The target is a thioredoxin family protein from Alloalcanivorax, possibly a single domain of it. Its binding site is made of loops and parts of helices.

Target sequence: RPAADGEHGPWVSLAGHGPLRDALAASADADRPVLVDFFAEWCVACKVMEDTTLADPEVLEAMAGFDLYRVDITEINDENQKIMAEYNIFGLPSFVFFDRDGREVPDARVLGEMDSERFLKHLDNKILPATGS

Starting design, a 68-residue minibinder: QVEIYGLEYDEIETIGQYDVYYDSKYNAYVIYDRETGIRFGINLKNELIKKMTLEEVLERIAEFYKLQ

Structure prediction before any mutation:
């Protein structure tokens, strides 16, 4: 099975500032919207989301139209400081959505754990209208 | 002491609507917002926030993420 369908479902794991920027550019070139999950091992809410909402088949189906990237910032090193500074990551988990042109969907970030019902409503109300999905 | 998802925390305090749990191993906080029911984490080594008090960080997060 593809790496994106492994232990973390359809998510592609990225590490480092350059690879993340390259991945976002590639998705925009392919006319695909993006969801990035910024997470860390010290982040309890990240673990809860991974085990509950992000594992929910209904949520997974709703996200099927997106390139899904997950970015591990467990270590607070120079690369991850660059990531947090460029993408304004103040807290975790942060779910950041980009449209088909590679632009962040305004006012649509999710901070913290959120159950499946709330997450699906967020997708319906804020994300899908902005991304053509 | 409090255990959250298999992790133990020694320091617990309340700042306004937030319950705050400290993890000294990672220099990180687990934050529970009693008004929204949302739980999230912050790391004090993050250069965006490292010169701020925890209260200032929580205010900035509420404004930036529109958690209201």
């Amino acid at each position: 099975r593809p790496a994106a369908d492994g232990e973390h479902g359809p998510w592609v794991s990225l590490a480092g500032h350059g690879p993340l920027r390259d991945a976002l550019a590639a998705s925009a070139d392919a006319d695909r919207p993006v969801l990035v999950d910024f997470f860390a091992e010290w982040c309890v809410a990240c673990k809860v989301m991974e085990d509950t909402t992000l594992a929910d088949p209904e949520v997974l189906e709703a996200m099927a139209g997106f390139d899904l990237y997950r970015v591990d910032i467990t270590e607070i090193n120079d690369e991850n400081q660059k990531i947090m500074a460029e993408y304004n990551i103040f807290g975790l988990p942060s779910f950041v959505f980009f449209d088909r042109d590679g632009r962040e969907v305004p006012d649509a970030r999710v901070l913290g754990e959120m159950d499946s019902e709330r997450f699906l409503k967020h997708l319906d109300n804020k994300i899908l209208p902005a991304t053509g999905s | 002491q409090v255990e959250i998802y298999g992790l133990e925390y020694d320091e617990i305090e309340t700042i306004g609507q937030y319950d705050v749990y400290y993890d000294s191993k990672y220099n990180a906080y687990v934050i529970y917002d009693r008004e929204t029911g949302i739980r999230f984490g912050i790391n004090l080594k993050n250069e965006l926030i490292k010169k701020m008090t925890l209260e200032e960080v929580l205010e900035r997060i509420a404004e930036f993420y529109k958690l209201q």

The target's site offers hydrophobic side chains, including W42, V44, I76, M84, F90 and L111, alongside charged ones such as D51, D107 and E113. The binder meets it with strands, loops and a helix, and its fifth strand forms backbone hydrogen bonds with target L92 and E113. All structures and changes in binding here are a computer model's predictions, not laboratory observations.

Each mutant is made from, and compared with, the best design so far, called the template. Residues belong to the binder unless marked as the target's.

I42M+K66Q is predicted to be harmful. Position 42 only grazes target W42, F90 and G91 with either side chain. In the helix, Q66 still touches target D107 but cannot form the lysine's salt bridge. The lost charge pair may be the cause, though the methionine could contribute.

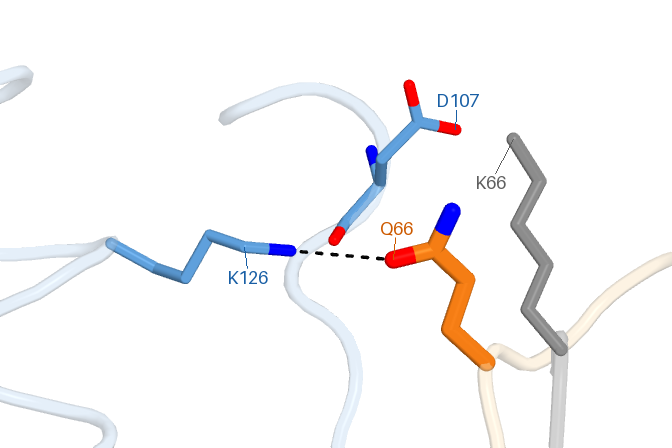
K66Q, with the old side chain in gray, the new one in orange, and target D107 and K126 in blue. Only one of the repeated predictions is pictured each time, with dashes for its possible hydrogen bonds; a bond that most other predictions lack is treated as absent in the text.

With I4V+R39E+R60P, predicted affinity falls sharply. In the template, I4 touches target V44, R39 forms a salt bridge with target E113, and R60 lies against target F90. The mutant cannot be placed reliably. Plausibly, the new glutamate repels target E113 and the proline disrupts the binder's helix.

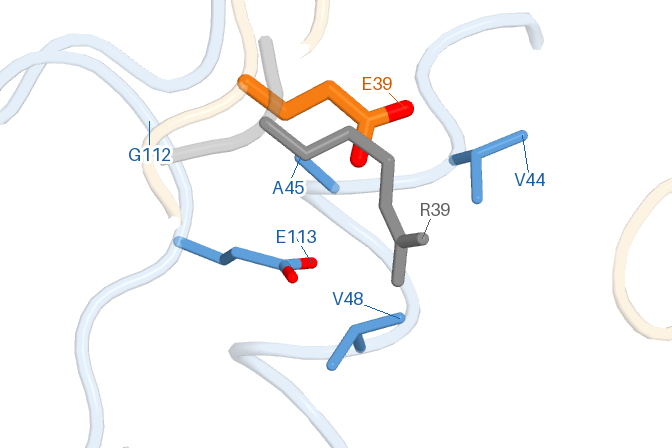
R39E laid onto the template's pose, with target V44, A45 and E113.

F40Y+E47S is predicted to be helpful. F40, on the fifth strand, rests on target L111, whereas Y40 only brushes target A45, L92 and G112. In the following loop, S47 gives up the glutamate's packing and backbone hydrogen bond with target Q81. Elsewhere, L7 and Y9 gain contact with target V44, but the contacts do not clearly explain the improvement. This mutant becomes the template.

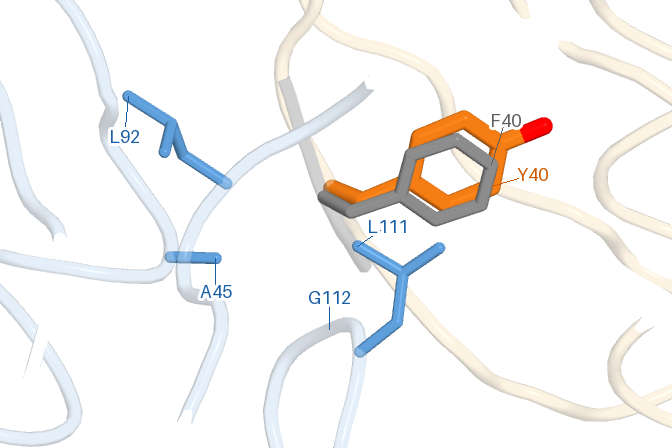
F40Y, with target A45, L92, L111 and G112.

N43W+K45W+R60Y is far less likely to bind, by the model. N43 sits against target W42 and I76, and tryptophan there also reaches target I73, M84, F90 and L92. W45 adds target Q81, and Y60 stays on target F90. Meanwhile L48 loses target A85 and F90, suggesting that the added bulk displaces its loop. More contacts need not mean a better fit.

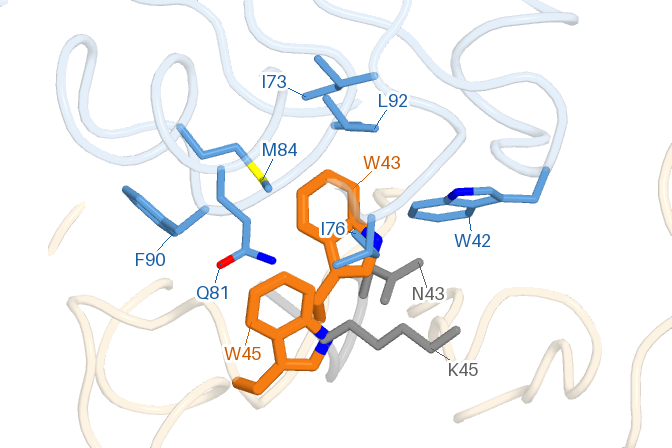
N43W+K45W, with target W42, I76, Q81, M84 and F90.

R39M+F64N is predicted to be harmless but no better, so the template stays. M39 loses the salt bridge to target E113, yet keeps the backbone hydrogen bond and lies against target V44, A45 and V48. In the helix, N64 retains target L111 and releases target R109. The salt bridge appears dispensable here.

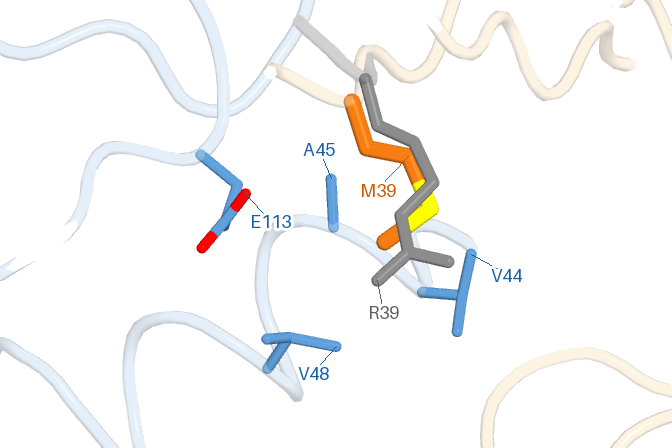
R39M, with target V44, A45, V48 and E113.

Predicted affinity falls steeply for R39Y+N43L+N46D+L48P. Y39 loses both the salt bridge and the backbone bond to target E113, while L43 trades target I76 for M84 and gains a backbone bond to target F90. In the loop, D46 loses target M84 and the hydrogen bond to the backbone of target I89. P48 abandons the leucine's seat on target A85, N88 and F90. The damage may be shared between strand and loop.

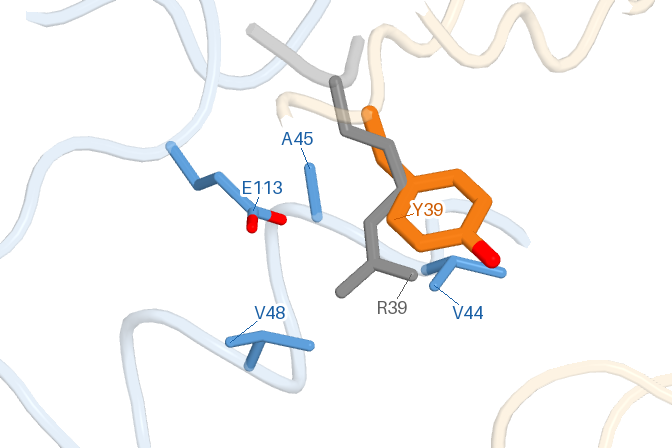
R39Y, with target V44, A45, V48 and E113.

Y5L+Y9L+R39W+L48V is predicted to be very harmful. L5 cannot make the tyrosine's hydrogen bond to target D51, L9 leaves target V44, and the valine at position 48 finds no lasting partner. The binder shifts, and the backbone of W39 pairs with target L92 instead of E113, which suggests the strand has slipped out of register.

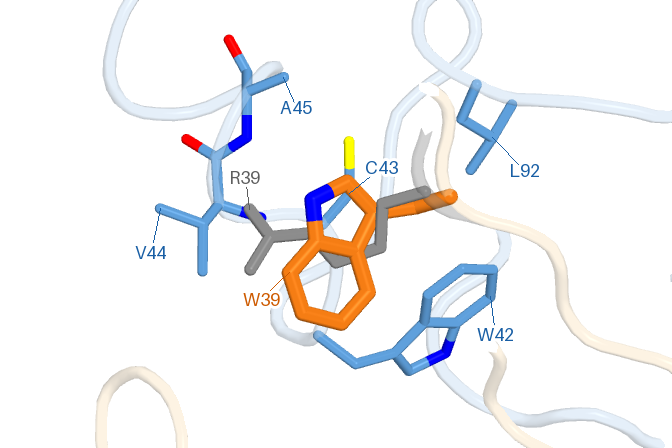
R39W, with the template laid onto the new pose, beside target W42, C43, V44 and L92.

T36Q+R39I+I61W+F64Q is less likely to bind, by the model. Position 36 still only skims target R118, and I39 keeps its backbone bond without the salt bridge. In the helix, W61 spreads from target L111 onto G91 and G112, while Q64 moves from target R109 and L111 to N88 and F90. Y5 loses its bond to target D51, so the altered helix may be unsettling another part of the interface.

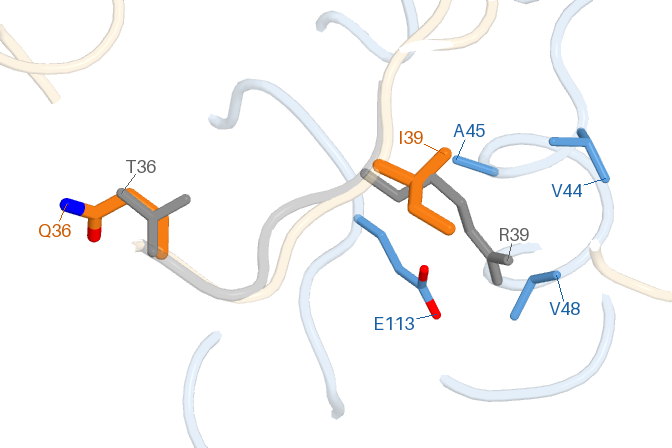
R39I+T36Q, with target V44, A45, V48 and E113.

For Y5V+T36P, predicted affinity falls a long way. The loop residue Y5 lies along target K47 and V48 and hydrogen-bonds to target D51, whereas the short valine reaches only target V44. Position 36 remains marginal beside target R118. Losing the tyrosine's reach and hydroxyl seems the likelier cause, although proline could also strain its own loop.

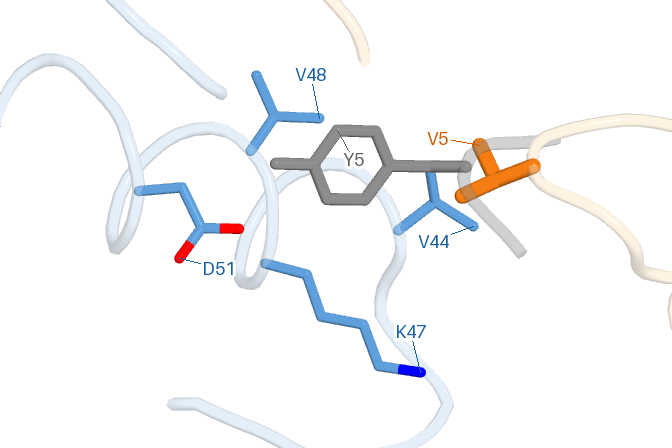
Y5V, with target V44, K47, V48 and D51.

N46M+S47L+F64R is predicted to be harmful. M46 touches target W42, M84 and F90 but lacks the amide that bonds to the backbone of target I89, and L47 drifts from target Q81. R64 brings a positive charge close to target R109. Either the lost bond or this repulsion could explain why the binder shifts and Y5 leaves target D51.

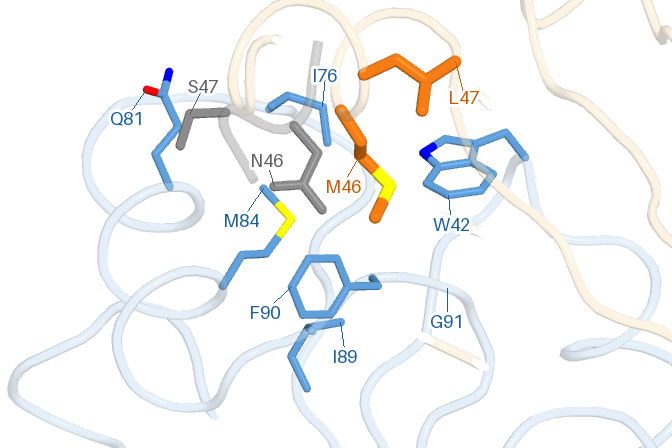
N46M+S47L, with target W42, Q81, M84, I89 and F90.

By the model, A28V+N43D+I61L is much less likely to bind. In the template, the strand residues A28 and N43 both meet target W42, and I61 meets target L111. No dependable arrangement emerges for the mutant, so crowding and an unpaired charge beside that tryptophan are only possible explanations.

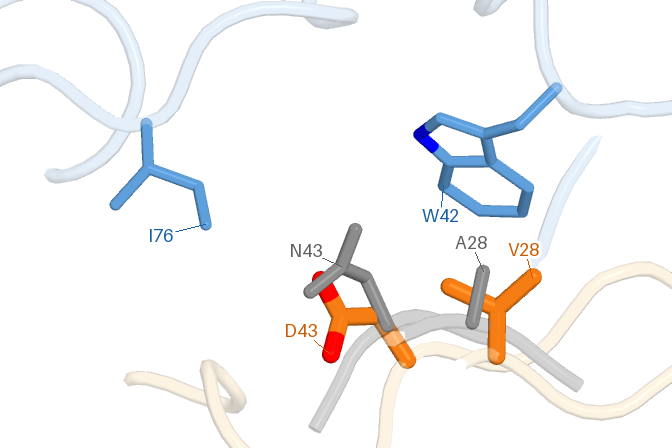
N43D+A28V, with target W42 and I76.

L7M+R39T+R60K+Y65F leaves predicted affinity about level, and the template is unchanged. M7 adds target W42 to its contacts, and K60 stays on target F90. F65 still covers target L111 without the tyrosine's hydrogen bond. T39, like methionine earlier, keeps the backbone bond to target E113, again suggesting that the salt bridge is optional.

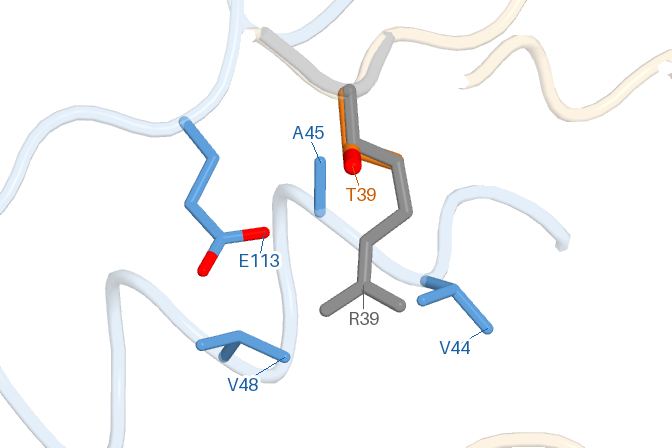
R39T, with target V44, A45, V48 and E113.

N46D+L48D is predicted to be severely harmful. D46 stays against target M84, but its carboxylate cannot donate a hydrogen bond to the backbone of target I89. D48 comes away from target A85, N88 and F90. This largely nonpolar patch seems a poor home for acidic side chains.

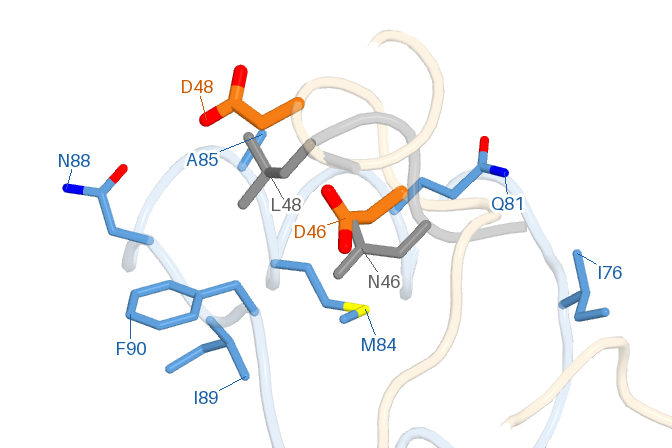
N46D+L48D, with target M84, A85, N88, I89 and F90.

With N46D+L48A, predicted affinity also falls sharply. The bond to target I89 is again missing, and alanine does not reach the leucine's partners. Charge at position 48 therefore cannot be the whole story. Since both mutants carry N46D, its cost cannot be separated from that of losing the leucine.

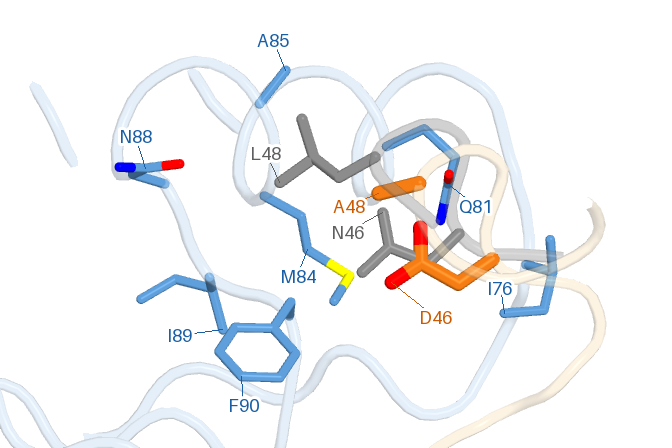
N46D+L48A, with target M84, A85, N88, I89 and F90.

L7Q+E8L+Y40V is more likely to bind, by the model. On the second strand, Q7 loosens the leucine's hold on target V44 and K47, and position 8 stays out of the interface. V40 settles against target G91 and L111, where tyrosine makes only glancing contacts, and I42 and F64 gain target F90. Valine suits strands and may let this one sit more snugly, though its effect is not isolated. All three substitutions enter the template.

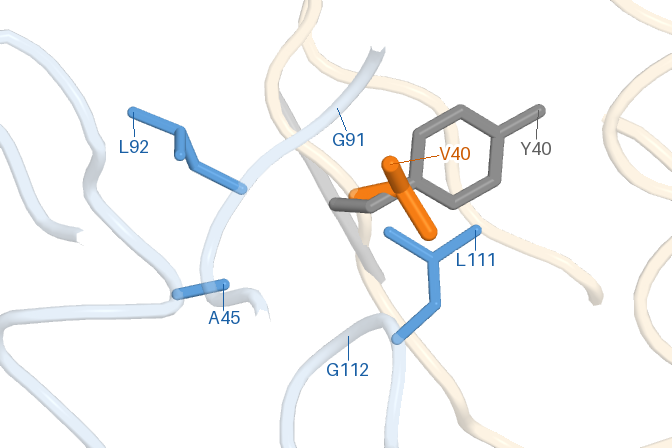
Y40V, with target G91, L92, L111 and G112.

R39V+L48T is predicted to be strongly harmful. V39 loses the salt bridge but keeps the backbone bond to target E113, as the tolerated methionine and threonine do. T48 fails to hold target A85, N88 and F90, and N46 loses its bond to target I89. Position 48 is thus the likelier culprit, this time with the asparagine still present.

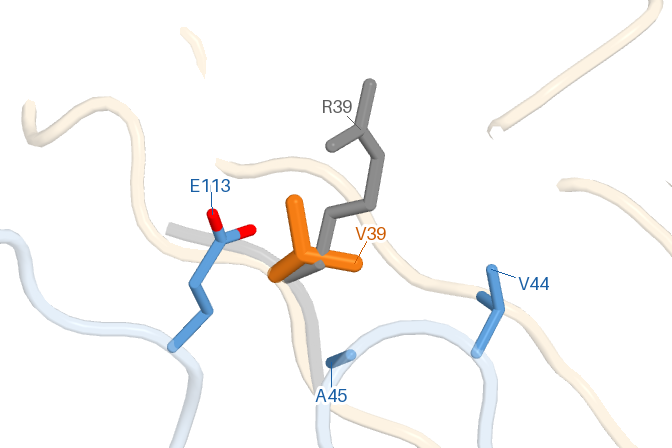
R39V, with target V44, A45 and E113.

With E13A+V30L+I49V+L67K, predicted affinity rises. L30, on the fourth strand, keeps target V44, and V49 eases off target F90. Position 13 stays clear of the target, and position 67 still only grazes target D107. Q7 now touches target V44 and hydrogen-bonds to target K47 and the backbone of target W42, so the benefit may be indirect. These four substitutions are carried forward.

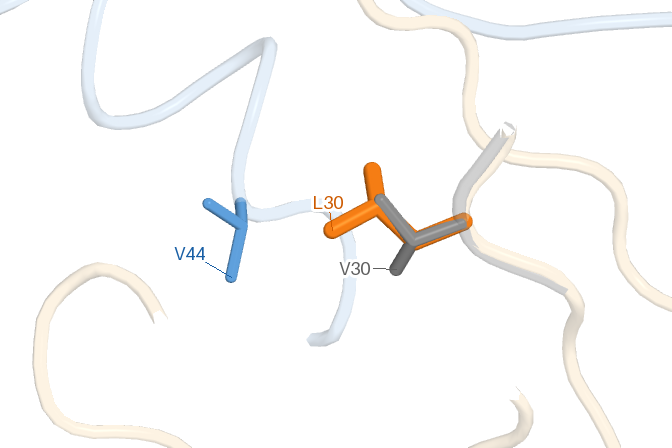
V30L, with target V44.

R39Y+G41P+N43K is far less likely to bind, by the model. In the template, R39 and G41 make backbone bonds to target E113 and L92, and N43 lies against target W42 and I76. The mutant has no trustworthy placement. Proline lacks a backbone NH and probably breaks the strand pairing, though either other substitution could also contribute.

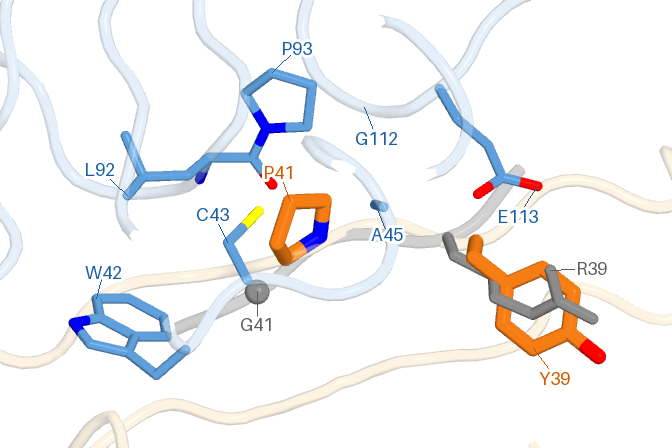
R39Y+G41P laid onto the template's pose, with target W42, L92, P93 and E113.

The best design overall is L7Q+E8L+E13A+V30L+F40V+E47S+I49V+L67K relative to the start. Its predicted affinity is far higher, and its interface is modelled with confidence.

Final sequence: QVEIYGQLYDEIATIGQYDVYYDSKYNAYLIYDRETGIRVGINLKNSLVKKMTLEEVLERIAEFYKKQ

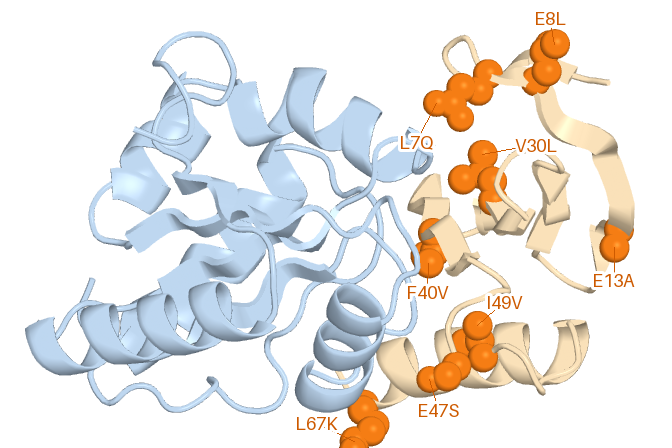
The final complex, with the target in pale blue, the binder in pale orange, and side chains that differ from the start as orange spheres.

The predictions favor a binder whose strand pairs with the backbone of target E113 and L92 through positions 39 and 41. Position 39 accepts arginine, methionine or threonine, and the best design follows it with a compact valine at 40, glycine at 41 and a small, neutral asparagine at 43. In the next loop, they favor an amide at 46 to bond with target I89 and a leucine at 48 to cover target A85, N88 and F90. Tyrosine at 5 reaches target D51, with Q7 and L30 against target V44. The helix covers target F90 and L111 and tolerates some variation at 60, 64 and 65.

Because substitutions always come in groups, these preferences are inferences. On that footing, the predictions argue against proline in the pairing strand or the helix, bulky or charged residues at 43, loss of the amide at 46, smaller or polar residues at 48, and aliphatic replacements for Y5.